The target is a DUF5615 domain-containing protein from the PVC group.

Target sequence: MRFIIHGTTASPAIAEALLRHGHKVVSAEEAKIAPDGLPIEFFAACHKAQVDVLTTDAEMADAPFQTPVKFDRSLVFLQLAGGDIEQDDAVDRLFERYKRLTPGRMYTVTETRVKIRQLPGQS

Starting minibinder: MSEKEIKQELIEITEEIMKELNAVLVYLEKVFAPDGDFEGEPYWEVFAEIFGILDDILYELRQ

Backbone model:
């Protein structure tokens, strides 16, 4: 899968863990995403680029549920209190359980759980 | 048929298969988590993996 990583609290450990699991990391520049756009503009750009999203930002993860946006990819929300170690562990736990993520779903990863929710407009 | 026409037909067939498979996934999601949040179940995980493979096929066809 090809992931764009979002969030000011996102550790470089996330990219390293994704690469260990055979995934690719796409920069905002490669995906042609404006660095200061609205959350809905971010998801629309990711849809156009056909990239999956991993975020540490709860507001970004919530945006598709608050406002309609065309986004048929996977969304990962790391809902964690910690830094490098916890973020690395969360990515490992996710991809050890799920080798591929299902398009149109949000995976919320906490310290102990992986929760799955259908994104809006998937029916 | 031209190569372009063949690819387009394969895209449409694959999209229809994915539509049916998504209906299965939605059913399983409703059964196991009627409130919208679940951790996945063995059958859902198998069908979701198949869905992901089909999504990869679509990605290659659209290149």
């Amino acid at each position: 899968m090809r992931f764009i990583i979002h969030g000011t609290t996102a550790s470089p450990a996330i990219a390293e863990a994704l690469l260990r699991h055979g995934h690719k990391v796409v920069s905002a520049e490669e995906a042609k995403i404006a660095p200061d756009g609205l959350p809905i503009e971010f998801f629309a750009a990711c849809h156009k680029a056909q990239v999956d999203v991993l975020t540490t930002d709860a507001e970004m993860a919530d945006a598709p549920f608050q406002t309609p946006v065309k986004f048929d990819r996977s969304l990962v929300f790391l809902q964690l209190a910690g830094g490098d170690i916890e973020q690395d562990d969360a990515v490992d736990r996710l991809f050890e359980r799920y080798k591929r993520l299902t398009p149109g779903r949000m995976y919320t990863v906490t310290e102990t759980r992986v929760k799955i929710r259908q994104l809006p407009g998937q029916s | 048929m031209s190569e372009k026409e063949i690819k387009q037909e394969l895209i449409e067939i694959t999209e229809e298969i994915m539509k049916e498979l998504n209906a299965v996934l939605v059913y399983l999601e409703k059964v196991f988590a009627p409130d919208g949040d679940f951790e996945g179940e063995p059958y859902w995980e198998v069908f979701a993996e198949i869905f992901g493979i089909l999504d990869d096929i679509l990605y290659e066809l659209r290149q």

Nothing here is measured in a lab: every structure and outcome is a computed prediction.

## Mutant L25Y

Does L25Y gain or lose affinity relative to its parent, the best design so far?

Prediction: It loses affinity and is dropped. The binder's Leu25, in helix 1, only grazes the target's Thr102 and Arg105. The mutant cannot be placed reliably, so crowding by the larger ring is just a possibility.

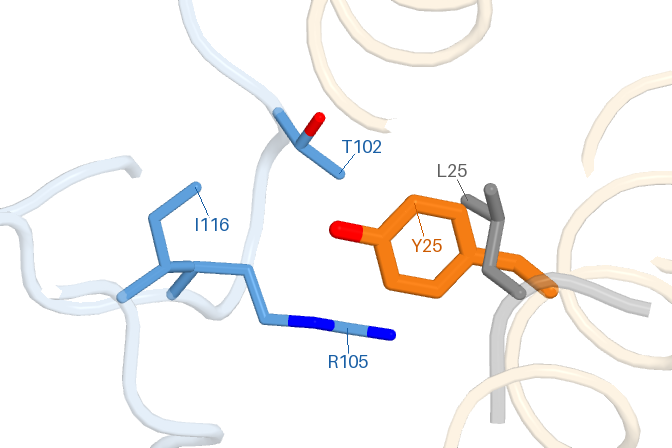
L25Y beside target Thr102, Arg105 and Ile116, with the old side chain gray, the new one orange and target residues blue. Here and below, any dashes link polar atoms that lie close in one sampled model; the text counts only contacts that most of the models share.

## Mutant V31I

Would V31I be worth keeping for binding?

Prediction: Not especially; binding barely changes. Val31, in helix 1, has no lasting target contact, so an extra carbon may matter little, though the mutant's pose is uncertain. The parent stays.

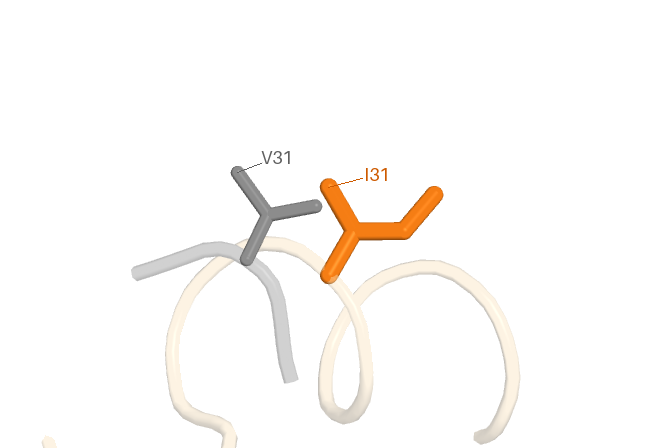
V31I, with no target residue close enough to draw.

## Mutant D37M

Could D37M cost the binder some of its grip?

Prediction: No, the grip stays about the same. In the binder's loop, Asp37 brushes the target's Ile116. Methionine instead lies against target Lys115 and Arg117, and binder Glu29 gains a hydrogen bond to target Gln118. These contacts bring no net benefit, and the swap is dropped.

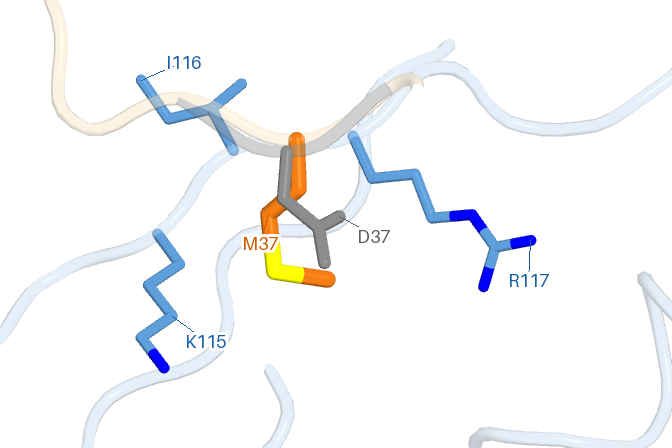
D37M with target Lys115, Ile116 and Arg117.

## Mutant E45Y

Is E45Y likely to reinforce the interaction?

Prediction: No, it is likely left as is, and the parent stays. Glu45, in helix 2, forms a salt bridge with the target's Arg97 and rests against its Tyr98. Tyrosine lacks the charge, so that bridge seems dispensable, although the new pose is unreliable.

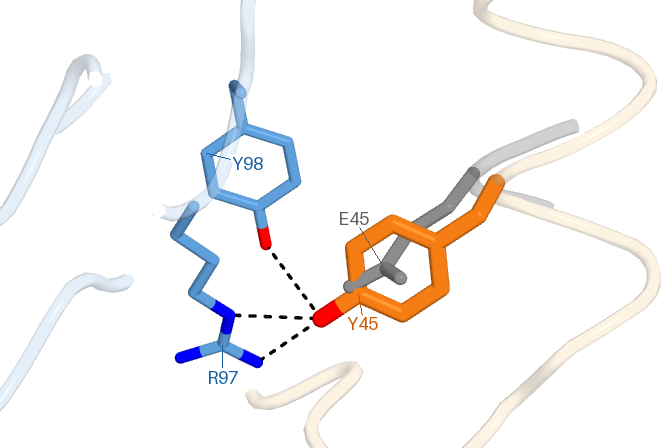
E45Y with target Arg97 and Tyr98.

## Mutant D55W

Does the D55W mutant bind more tightly than the parent?

Prediction: No, binding is essentially unchanged. Asp55, in helix 2, pairs with the target's Arg73 and touches its Pro103. Tryptophan leans on both, while binder Tyr59 loses contact with target Arg2. The broad ring may compensate for the lost salt bridge, but it is not kept.

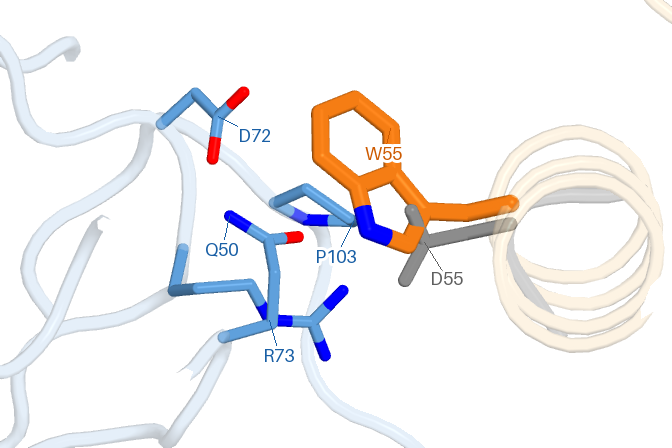
D55W with target Gln50, Asp72, Arg73 and Pro103.

## Mutant L25K

Where does L25K belong: stronger binder, weaker binder or no change?

Prediction: Weaker binder, so leucine stays. No trustworthy pose emerges, but replacing Leu25 with a positive charge near the target's Arg105 could cause repulsion.

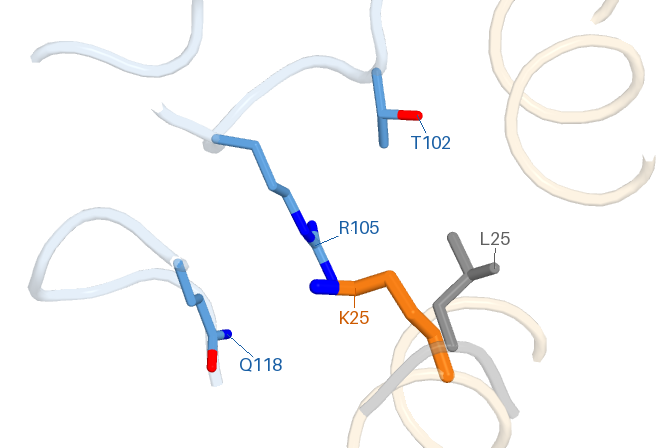
L25K laid onto the parent's pose, with target Thr102, Arg105 and Gln118.

## Mutant T14I with W44I

Do T14I and W44I together gain or lose affinity?

Prediction: They gain a great deal, making this the new parent. Position 14, in helix 1, has no stable target contact before or after. In helix 2, Trp44 lies against the target's Thr102 and Ile116, whereas Ile44 makes a backbone hydrogen bond to Thr102.

Binder Asn22 and Val26 now reach target Gln122, and binder Leu25 settles against target Arg105, while the binder's Glu45 loses its salt bridge. Removing the bulky ring may let the helices seat better, but this mutant alone cannot apportion credit.

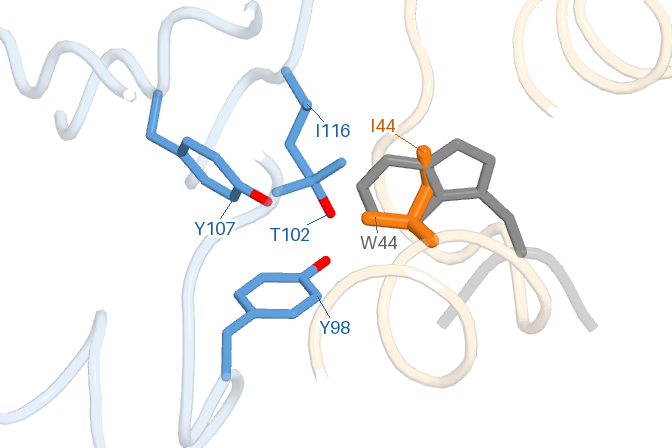
W44I with target Tyr98, Thr102, Tyr107 and Ile116.

## Mutant A48N

Would adopting A48N help binding?

Prediction: No, binding declines sharply, and the swap is dropped. Ala48, in helix 2, nestles against the target's Arg100, Leu101 and Thr102. Asparagine yields no dependable pose, suggesting that this spot is too snug for a larger, polar group.

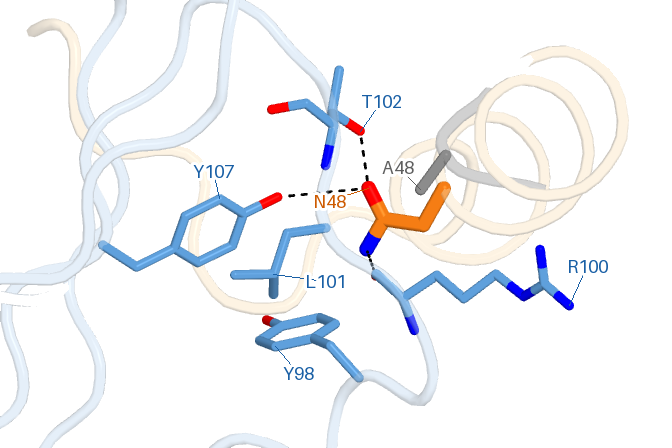
A48N with target Tyr98, Arg100, Leu101, Thr102 and Tyr107.

## Mutant F38L

Could F38L loosen the binder's grip?

Prediction: No, the grip tightens, and this becomes the parent. The loop's Phe38 shares a backbone-to-backbone hydrogen bond with the target's Ile116 and touches Ile116, Arg117 and Gln118 on that strand. Leucine keeps all but the Gln118 contact. The contacts don't explain the gain, though a smaller hydrophobic group may fit more comfortably.

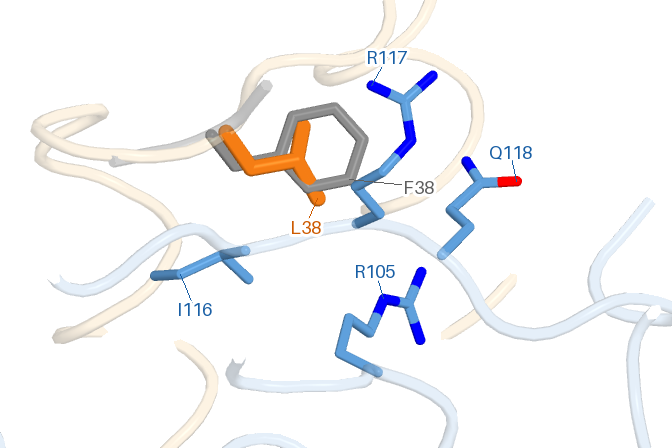
F38L with target Arg105, Ile116, Arg117 and Gln118.

## Mutant D35M

Is the interaction likely to be reinforced by D35M?

Prediction: No, it is likely undermined badly, so the parent stays. Asp35 makes no consistent target contact and the mutant's pose is uncertain, leaving the loss unexplained. Aspartate often stabilizes turns and may help shape the binder's loop.

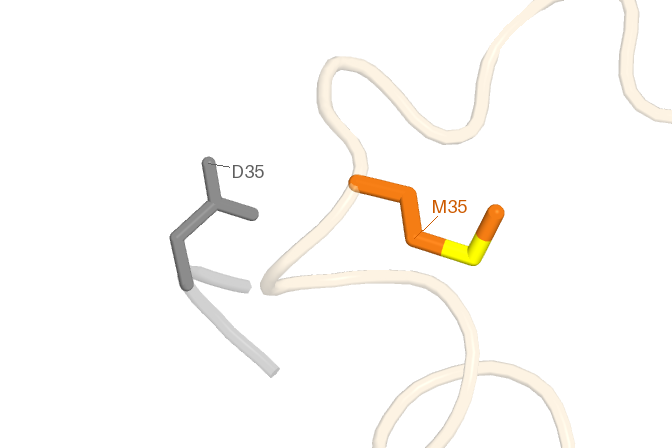
D35M laid onto the parent's pose, with no target residue close enough to draw.

## Mutant E29I with L38I

Does combining E29I and L38I give tighter binding?

Prediction: No; binding is much weaker, and neither is kept. Glu29, in helix 1, forms a salt bridge with the target's Arg105 and a hydrogen bond with its Gln118, which isoleucine's side chain cannot do. At 38, isoleucine branches nearer the backbone and might disturb the pairing with target Ile116. Either could be responsible, and no reliable pose emerges.

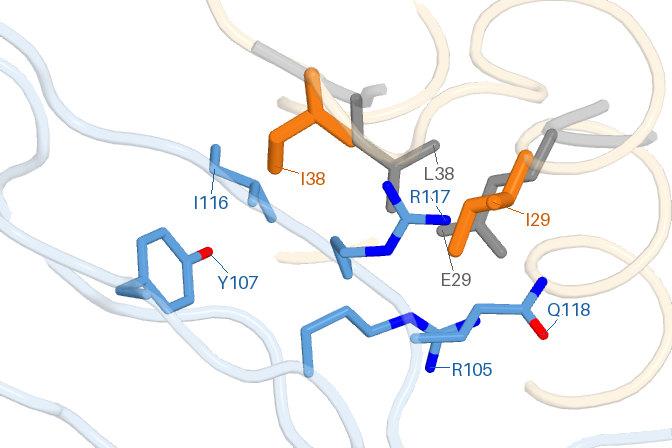
L38I and E29I laid onto the parent's pose, with target Arg105, Tyr107, Ile116, Arg117 and Gln118.

## Mutant L38N with I44S

Is L38N with I44S a stronger binder, a weaker one or neither?

Prediction: A far weaker binder, and it is discarded. Leu38 lies along the target's Ile116 and Arg117, and Ile44 bonds through backbone to its Thr102. Making both polar may strip away hydrophobic packing, but the pose is uncertain and the effects cannot be separated.

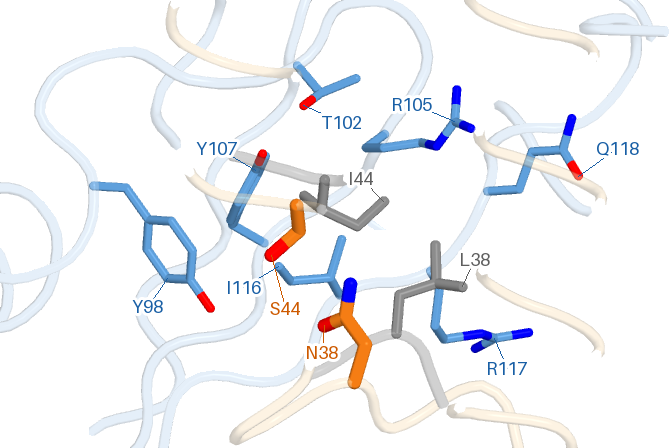
L38N and I44S with target Tyr98, Thr102, Arg105, Tyr107 and Ile116 to Gln118.

## Mutant L25Y, revisited

Does L25Y gain or lose affinity in the current parent?

Prediction: It loses heavily and is dropped again. Leu25 now sits against the target's Arg105, and tyrosine again leaves the pose unresolved. A closer fit may leave even less room for a ring.

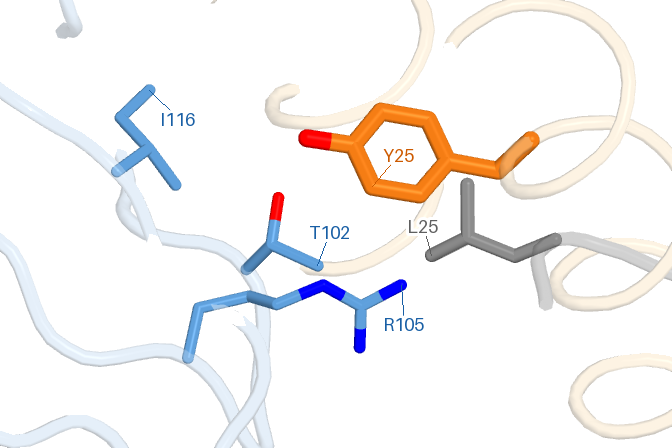
L25Y with target Thr102, Arg105 and Ile116.

## Mutant I44W

Would I44W be worth adopting?

Prediction: No, binding falls steeply, so isoleucine stays. The backbone hydrogen bond to the target's Thr102 gives way to a glancing contact. Binder Glu39 loses its packing against target Arg97 and Val114, as does binder Ala48 against target Arg100. Because Ile14 remains, this reversal isolates position 44 and suggests that W44I drove much of the earlier gain.

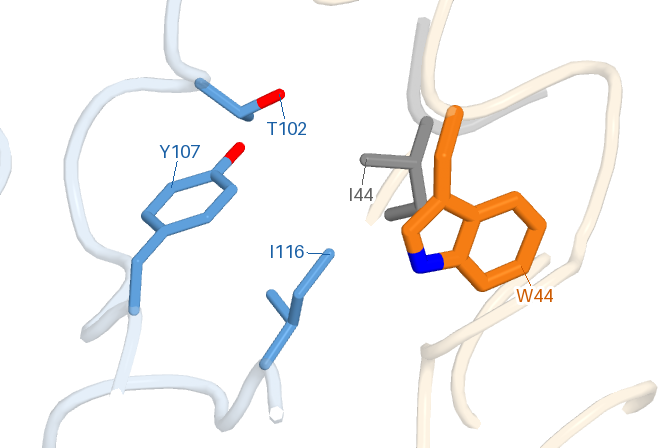
I44W with target Thr102, Tyr107 and Ile116.

## Mutant E39G

Could E39G cost the binder some grip?

Prediction: Yes, the grip loosens greatly, and the parent stays. The loop's Glu39 forms salt bridges with the target's Arg97 and Arg113 and presses against its Arg97 and Val114. Glycine merely skims target Tyr98 and Ile116. Losing the charge pairs probably matters, and added flexibility may too.

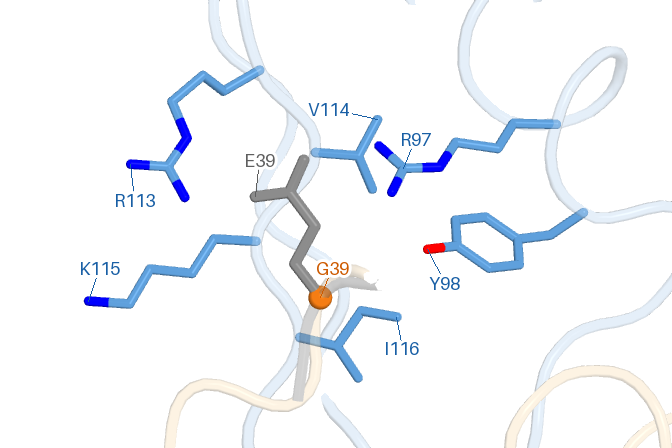
E39G with target Arg97, Tyr98 and Arg113 to Ile116.

## Mutant M18K

Is M18K likely to reinforce the interaction?

Prediction: Yes, likely reinforced, and it becomes the parent. Met18, in helix 1, has no persistent target contact. Lysine comes near the target's Arg73, while binder Glu15 approaches target Asp72. Both are like-charge pairs that would normally repel, so the contacts do not account for the improvement.

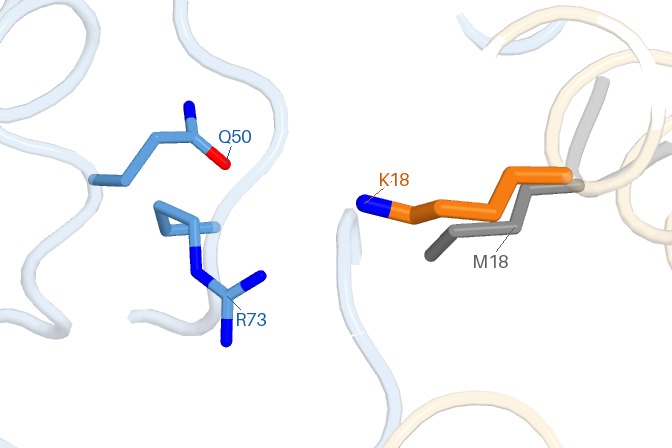
M18K with target Gln50 and Arg73.

## Mutant L25M with L38Y

Does L25M with L38Y bind more tightly than the parent?

Prediction: No; binding is weaker, and neither is kept. Met25 keeps leucine's contact with the target's Arg105 and adds Thr102. Tyr38 stays paired with target Ile116 but leaves Arg117, which binder Asp37 takes up in a salt bridge. In helix 2, Ile44 loses its hydrogen bond, and Ala48 parts from target Arg100 and Leu101. Either swap may be shifting that helix.

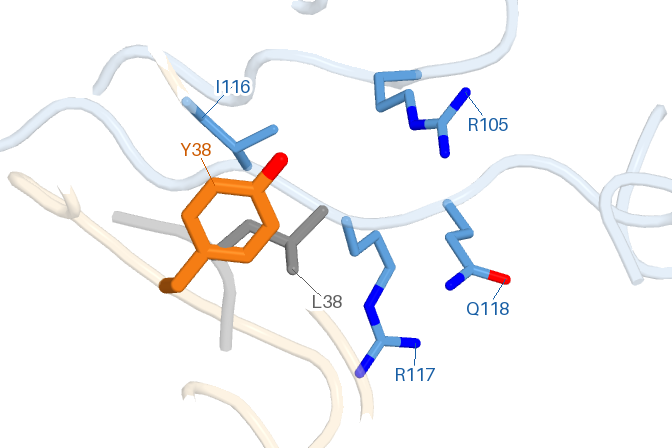
L38Y with target Arg105, Ile116, Arg117 and Gln118.

## Mutant E29K with L38K

How would you class E29K with L38K: stronger, weaker or unchanged?

Prediction: Much weaker, so the parent stays. The swaps put positive charge where Glu29 meets the target's Arg105 and where Leu38 meets its Ile116 and Arg117. Repulsion is plausible, but the pose is unreliable and neither swap can be blamed alone.

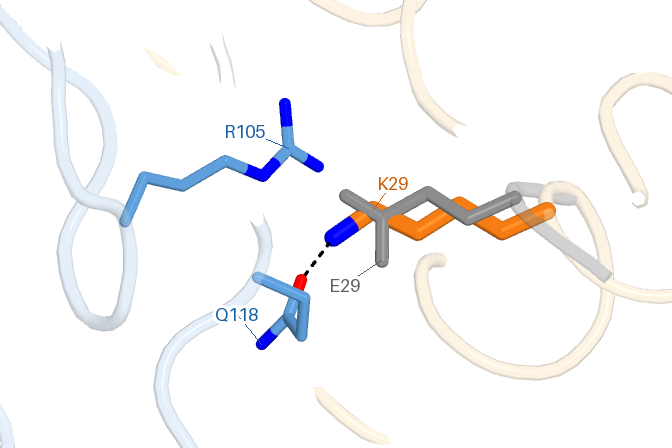
E29K with target Arg105 and Gln118.

## What the target wants

The best design carries T14I, M18K, F38L and W44I, and is predicted to bind far better than the starting one.

Final sequence: MSEKEIKQELIEIIEEIKKELNAVLVYLEKVFAPDGDLEGEPYIEVFAEIFGILDDILYELRQ

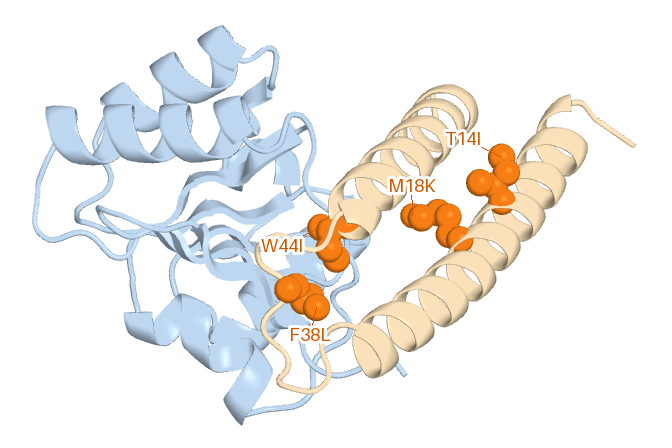
The final complex, target pale blue and binder pale orange, with changed side chains as orange spheres.

The predictions favor an acidic binder face against this arginine-rich surface. Binder Glu39 has the clearest support, bridging target Arg97 and Arg113. Binder Glu29, Asp37, Asp55 and Asp56 meet target Arg105, Arg113, Arg73 and Arg100 respectively, though 37 and 55 tolerate substitution in the starting design.

They also favor modestly sized aliphatic side chains on the binder: Leu25 against target Arg105, Leu38 along the Ile116 strand, Ile44 by Thr102, and little Ala48 against the Arg100 to Thr102 loop. Binder Asp35 and Lys18 are preferred for reasons the contacts leave open.

The changes to avoid, by these predictions, are aromatic rings at binder positions 25, 38 and 44, lysine at 25, a larger polar group at 48, and loss of the acid at 35 or 39. Replacing Glu29 or making 38 or 44 polar also looks risky, although those swaps appear only in pairs.